Substitutions in a minibinder against a DUF3211 protein

The target is a DUF3211 domain-containing protein from Sulfolobaceae. The site is a helical surface with adjoining loop and strand residues, and the binder is an 80-residue minibinder that meets it with helices 1 and 3.

Target sequence: MEWRKIIMTNHDIDAVIKILSDPEFFIPLVLPVTKFLLNSDSRLYRCEGDIGKLPVVFQGREYVGSYNITHIIEFERPPNVSGKINIQAIENKIVITILLQNLYIIYLPLRVHISNRLNQLEKTFEEKIRLERIKRKL

Starting binder sequence: DDKQATKEEREVLYRDMKDLGEILIDMARENGLDKAIEEFEAKLADAFKELAAGKVNKKYRKRAMKIFDDFVDKIEEAQQ

Folding the sequences together gives this model.
Amino acid sequence: MEWRKIIMTNHDIDAVIKILSDPEFFIPLVLPVTKFLLNSDSRLYRCEGDIGKLPVVFQGREYVGSYNITHIIEFERPPNVSGKINIQAIENKIVITILLQNLYIIYLPLRVHISNRLNQLEKTFEEKIRLERIKRKL
Amino acid sequence: DDKQATKEEREVLYRDMKDLGEILIDMARENGLDKAIEEFEAKLADAFKELAAGKVNKKYRKRAMKIFDDFVDKIEEAQQ
């Protein structure tokens, strides 16, 4: 299952990438997260959340390049699901690609959630970045 | 395989389909999809009748999944 969203921005792209490289900011924007645990020594994080009564639990690792951010995600709930999130900055565009592999019964509500959150992120992106730039003095 | 499902297997499948359906209906309601909800509920009710009658084979599972996939497609279209 794959999503691709292109977001146009008027913000300074270096500021945008720096903000988006914070997994505690970015991951809850696209995945269901109510608890976030960051291991600063390894860029490893663990997230817990839910969609209604459906638990969603995963671990992720972030890899940050110059204008490219990659998350490798392994779900504990649903079991046997892996994910990859890529954030790429090209000129005035942010390209977000989400890939989930393996399937089955649990993925339909998670599929709907991701689709909705990416659409909401696109609509609110400029304002969210503006507020974060103020907060982070960027 | 076309094995007939046990009573326990049918009860688990019913519960899973019901729980999944309730979550998706809540998501559809948030998008104002009252007609799509009614159509989905009707198709799901027919699928539950077939399940209760013990008609659980590869064809049934494929058709049941299509009911859910088609509803998810409508929800995603509404989110655009």

The site includes the target's nonpolar Leu54, Leu108, Pro109 and Val112, its charged Arg111, and its polar Ser115 and Asn116. All structures and binding outcomes here come from computation rather than measurement. Each variant is made from, and compared with, the template, meaning the best design so far.

1. Q: Binder Met27, on helix 1, rests against target Pro109 and Val112. What does Met27→Ser do? A: The variant is less likely to bind, by the model, and Met27 stays. No reliable bound arrangement is predicted, so the new contacts are unknown. A short, polar serine probably cannot cover the nonpolar surface that methionine reaches.

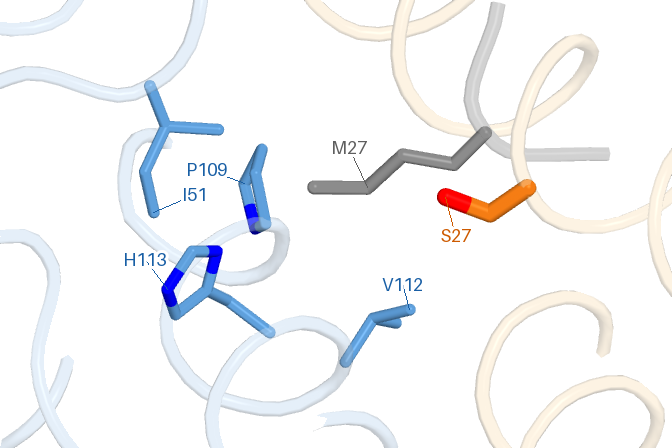
Met27→Ser, with the old side chain in gray, the new one in orange, and target Ile51, Pro109, Val112 and His113 in blue. In every panel, a dashed line is a polar contact in that particular model; a bond that most other predictions lack is treated as absent in the text.

2. Q: On helix 3, binder Val72 sits against target Leu108, Arg111 and Val112. How does Val72→Trp fare? A: Binding becomes far less likely in the model, and the template is unchanged. The binder cannot be placed with confidence. Tryptophan's double ring is presumably too bulky for a space that valine already fills.

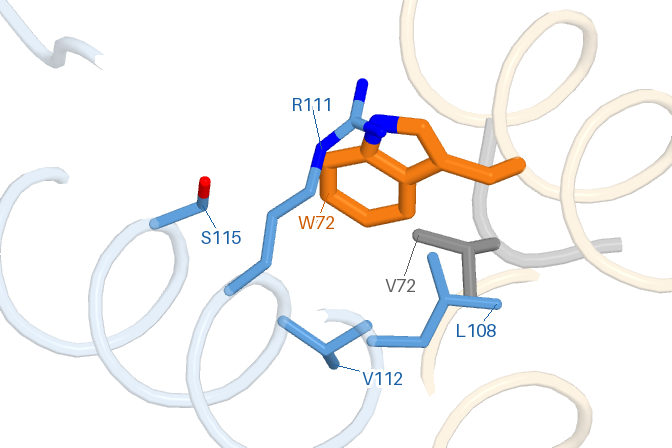
Val72→Trp beside target Leu108, Arg111, Val112 and Ser115.

3. Q: Binder Asp69, on helix 3, only grazes target Leu108 and Arg111. What follows from Asp69→Leu? A: By the model, this variant is far more likely to bind, and it becomes the template. Leu69 packs against target Leu108. The likely gain is that a carboxylate, costly to shield from water and making little use of the arginine, gives way to a hydrocarbon that matches its neighbor.

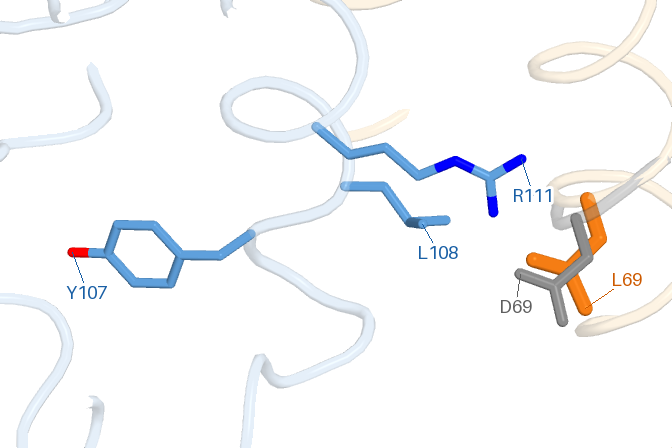
Asp69→Leu with target Tyr107, Leu108 and Arg111.

4. Q: Gln80, in the loop that ends the binder, brushes target Asn119. What is the effect of Gln80→Tyr? A: The model finds binding less likely, so Gln80 is kept. Tyrosine makes no lasting contact with the target. Its ring may lack a surface to settle on, but the contacts do little to explain the decline.

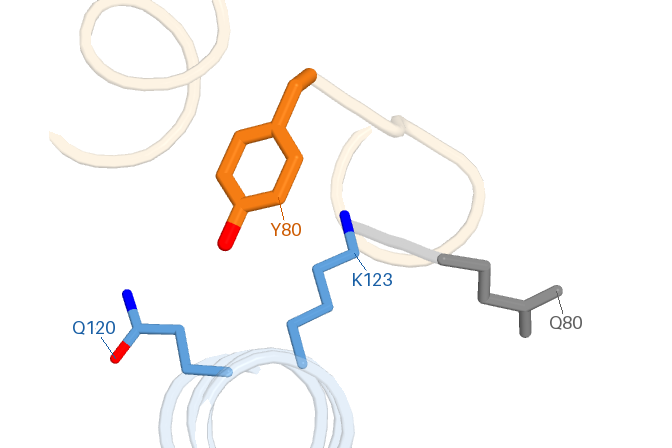
Gln80→Tyr with target Gln120 and Lys123, the old binder overlaid on the new pose.

5. Q: Binder Glu76, on helix 3, lies against target Arg111 and Ser115, with a salt bridge to the arginine and a hydrogen bond to the serine. What happens with Glu76→Gln? A: It is far less likely to bind, by the model, and Glu76 stays. Glutamine hydrogen-bonds to Arg111 and Ser115 but forms no salt bridge. Since the side chains are nearly the same size, the missing charge is the probable cause.

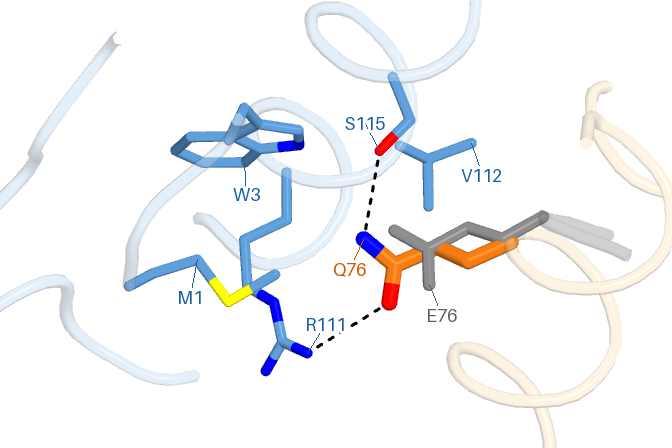
Glu76→Gln near target Arg111, Val112 and Ser115.

6. Q: Binder Leu24, on helix 1, touches target Pro109, while Ile75, on helix 3, just reaches target Val112. How does Leu24→Phe/Ile75→Val compare? A: The pair makes binding far less likely in the model, and neither substitution is kept. The prediction gives no dependable complex. Phenylalanine may crowd the surface around Pro109, or valine may loosen the binder's own packing, but the effects cannot be separated.

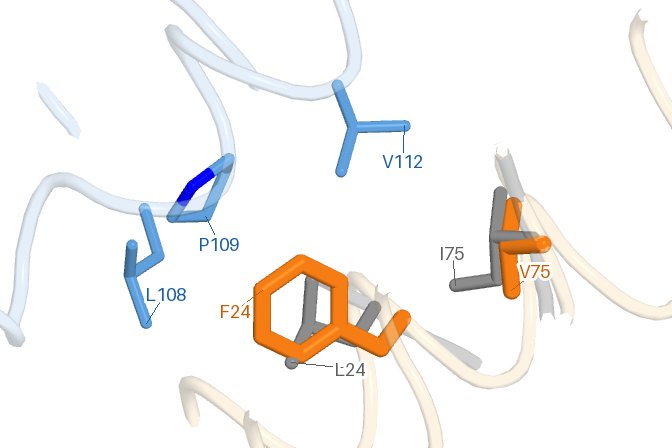
Leu24→Phe/Ile75→Val with target Leu108, Pro109 and Val112.

7. Q: Binder Glu76 pairs with target Arg111 and hydrogen-bonds to Ser115. What does Glu76→Ile do? A: The model rates the variant less likely to bind, and the template stands. Ile76 packs against target Arg111, Val112 and Ser115 without the polar bonds, and binder Val72 loses contact with Arg111. The nonpolar packing seems to repay only part of what glutamate provides.

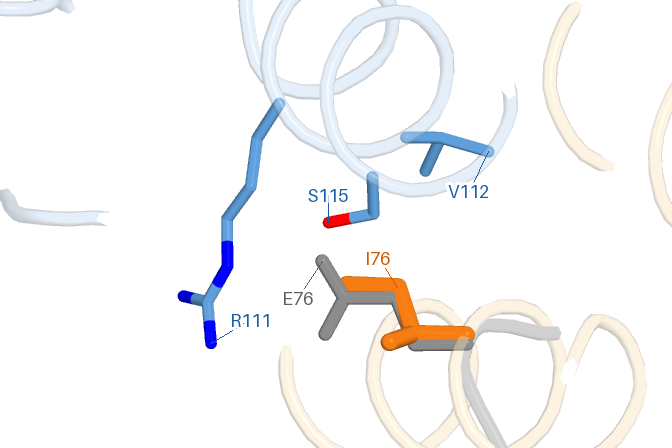
Glu76→Ile beside target Arg111, Val112 and Ser115.

8. Q: Binder Glu76 reaches both Arg111 and Ser115 on the target. What comes of Glu76→Asp, with the same charge on a shorter side chain? A: Binding is far less likely, by the model, so glutamate remains. Asp76 keeps the salt bridge to Arg111 but loses the packing and the hydrogen bond to Ser115. Charge alone appears insufficient, and the reach of glutamate's extra methylene probably matters too.

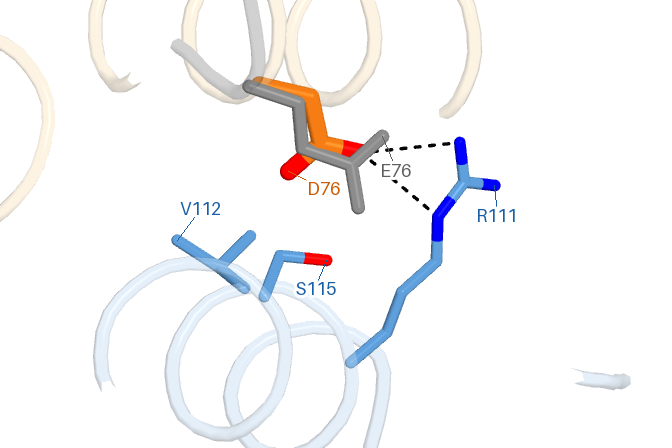
Glu76→Asp with target Arg111, Val112 and Ser115.

9. Q: In the current template, binder Met27 contacts target Pro109, Val112 and His113. How does Met27→Leu fare? A: This variant is far less likely to bind in the model and is set aside. Leu27 still meets Pro109 and Val112, but not His113. Taken with the serine variant, this suggests that the position needs methionine's long, flexible shape as well as its nonpolar character.

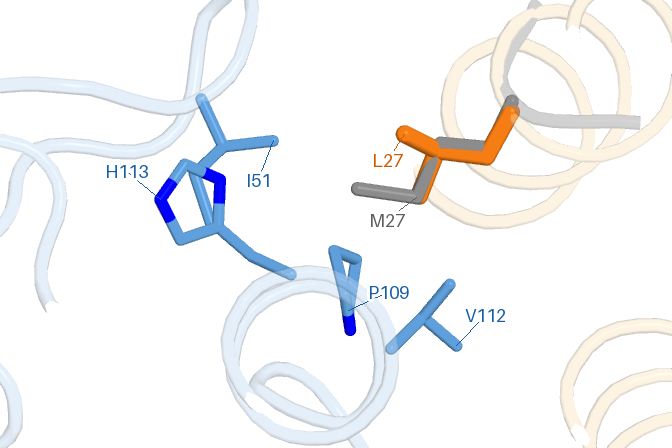
Met27→Leu near target Ile51, Pro109, Val112 and His113.

10. Q: Binder Asp19, on helix 1, forms a salt bridge with target Lys53, and Met65, on helix 3, leans on target Ile105. What follows from Asp19→Leu/Met65→Ile? A: The model makes this variant more likely to bind, and both substitutions enter the template. Leu19 lies against Lys53, Ile65 stays on Ile105, and binder Ile23 gains contact with target Leu54. Nonpolar packing may be worth more here than the salt bridge, though neither substitution can be credited alone.

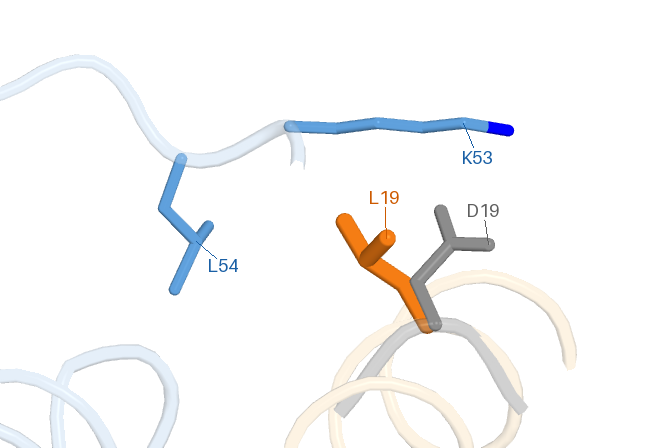
Asp19→Leu with target Lys53 and Leu54.

11. Q: Binder Asp16, on helix 1, rests on target Ile106. What is the effect of Asp16→Glu? A: The variant is about as likely to bind as the template, by the model, and Asp16 is retained. Glu16 only skims Ile106. Neither acid is a natural partner for isoleucine, so this contact probably contributes little.

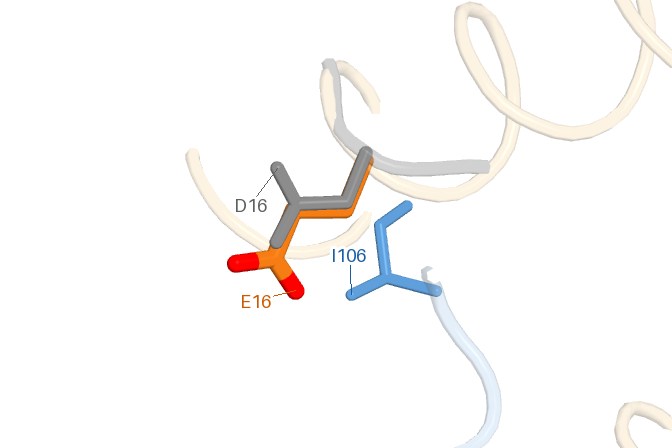
Asp16→Glu beside target Ile106.

12. Q: Binder Leu24 packs against target Pro109. What happens with Leu24→Val? A: In the model, binding becomes far less likely, and Leu24 stays. Valine hardly reaches Pro109. The shorter side chain probably leaves a gap in the nonpolar interface, and its branching close to the backbone is also less suited to a helix.

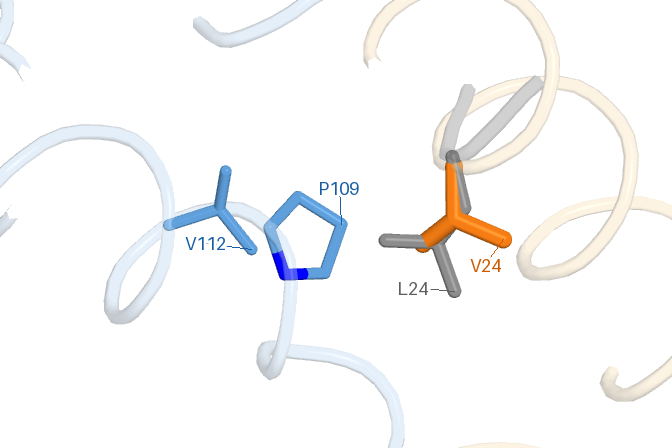
Leu24→Val with target Pro109 and Val112.

13. Q: Binder Glu76 bonds with target Arg111 and Ser115, while Gln80 lightly touches target Asn119. How does Glu76→Phe/Gln80→Asn compare? A: It is far less likely to bind, by the model, and neither substitution goes forward. The binder's placement is too uncertain to assign contacts. Loss of glutamate's polar bonds would fit the other results at position 76, although Asn80 may share the responsibility.

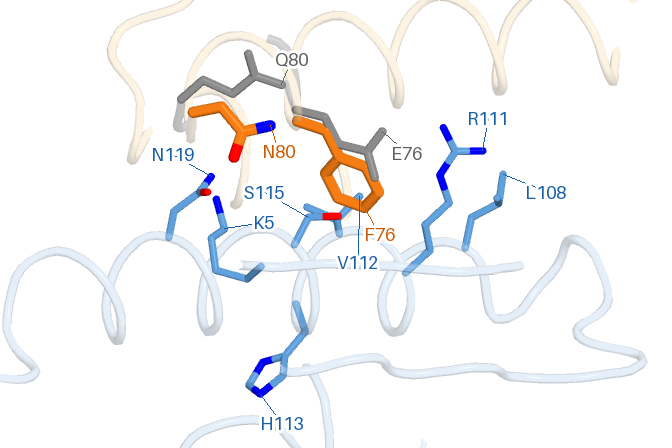
Glu76→Phe/Gln80→Asn overlaid on the earlier design's pose, with target Arg111, Val112, Ser115 and Asn119.

14. Q: Binder Gln79, on helix 3, lies against target Asn116 and hydrogen-bonds to the backbone of Val112 and Asn116, while its own backbone bonds to target Asn119. What does Gln79→Met do? A: The model judges binding less likely, so Gln79 is kept. Met79 packs against Val112, Ser115 and Asn116 and preserves the bond to Asn119. The added packing apparently does not replace the hydrogen bonds of glutamine's amide.

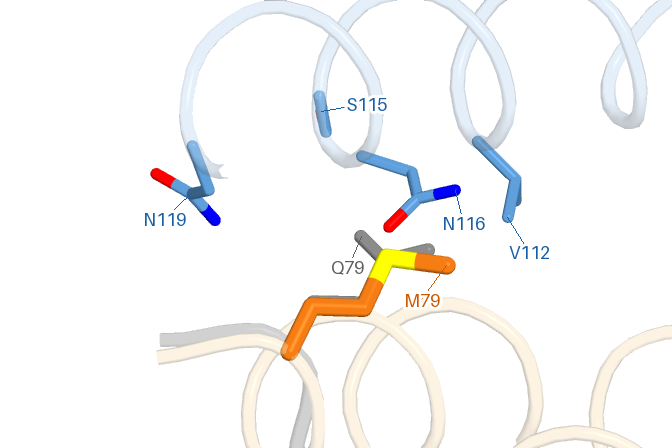
Gln79→Met near target Val112, Ser115, Asn116 and Asn119.

15. Q: Binder Leu20, on helix 1, contacts target Ile106 and Pro109. What comes of Leu20→Ala? A: The variant is more likely to bind, by the model, and becomes the template. Ala20 still touches Ile106 and Pro109. Elsewhere, binder Phe68 gains target Ile105 and Leu108, binder Leu19 moves from target Lys53 to Leu54, and binder Ile65 leaves Ile105. The smaller side chain may let the helices settle into a better fit.

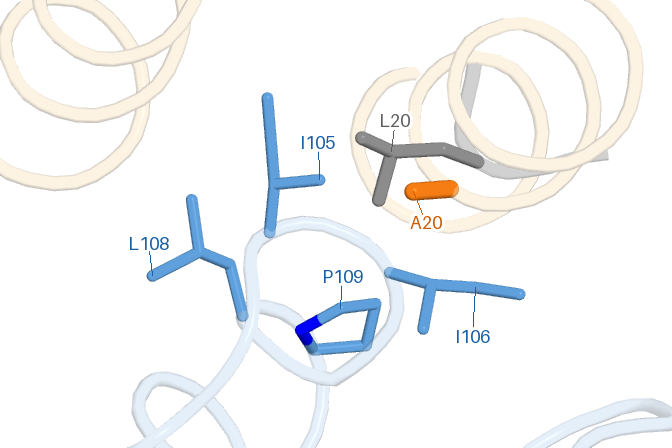
Leu20→Ala with target Ile105, Ile106, Leu108 and Pro109.

16. Q: Binder Leu69 sits on target Leu108, and Glu76 engages target Arg111 and Ser115. How does Leu69→Phe/Glu76→Lys fare? A: The model finds it far less likely to bind, and the template is unchanged. Phe69 stays on Leu108, while Lys76 touches Ser115 and brings a positive charge close to Arg111. That arginine loses its salt bridge with binder Asp73 and its packing with binder Val72, although binder Leu19 regains target Lys53. Repulsion is a plausible cause, but a cost from Phe69 cannot be excluded.

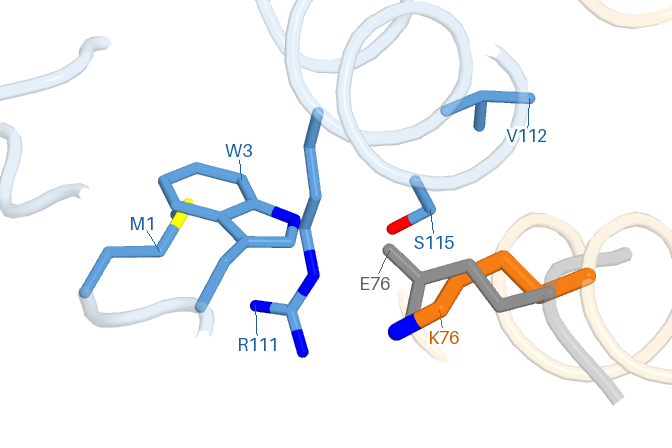
Glu76→Lys beside target Arg111, Val112 and Ser115.

17. Q: Binder Glu76 makes its salt bridge to target Arg111 and its hydrogen bond to Ser115. What follows from Glu76→Val? A: Binding is far less likely in the model, and Glu76 stays. Val76 rests against target Val112 and Ser115, and binder Ile75 gains contact with Val112. Like isoleucine, valine lacks the polar bonds, but it also misses Arg111, which may explain its larger drop, though the templates differ.

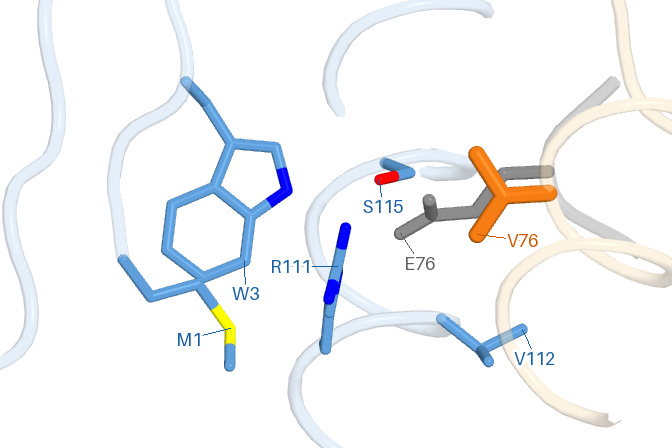
Glu76→Val with target Arg111, Val112 and Ser115.

The best design is variant 15, which carries Asp19→Leu/Leu20→Ala/Met65→Ile/Asp69→Leu. By the model, it is far more likely to bind than the starting design, and its interface is predicted with confidence.

Final binder sequence: DDKQATKEEREVLYRDMKLAGEILIDMARENGLDKAIEEFEAKLADAFKELAAGKVNKKYRKRAIKIFLDFVDKIEEAQQ

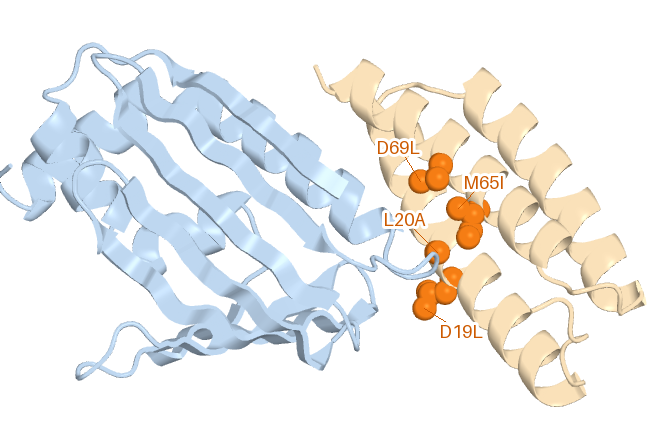
The whole final complex, with the target in pale blue, the binder in pale orange, and side chains that differ from the start as orange spheres.

The predictions favor a closely fitted nonpolar face over target Leu108, Pro109 and Val112. On binder helix 1, that means leucine at 24, a long, flexible methionine at 27 and a small alanine at 20, with Leu19 and Ile23 covering target Leu54. On helix 3, it means a compact valine at 72 and leucine rather than aspartate at 69, with Phe68 against target Ile105 and Leu108. Binder Leu19 and Ile65 are supported only as a pair.

Beside this face, the predictions favor specific polar partners. Binder position 76 calls for glutamate, which has both the charge for target Arg111 and the length to reach Ser115. Binder Asp73 also pairs with that arginine, and glutamine is preferred to methionine at 79, next to target Asn116. The binder changes to avoid are a neutral, positive or shortened side chain at 76, reduced reach at 24 or 27, a bulky ring at 72, and tyrosine at 80.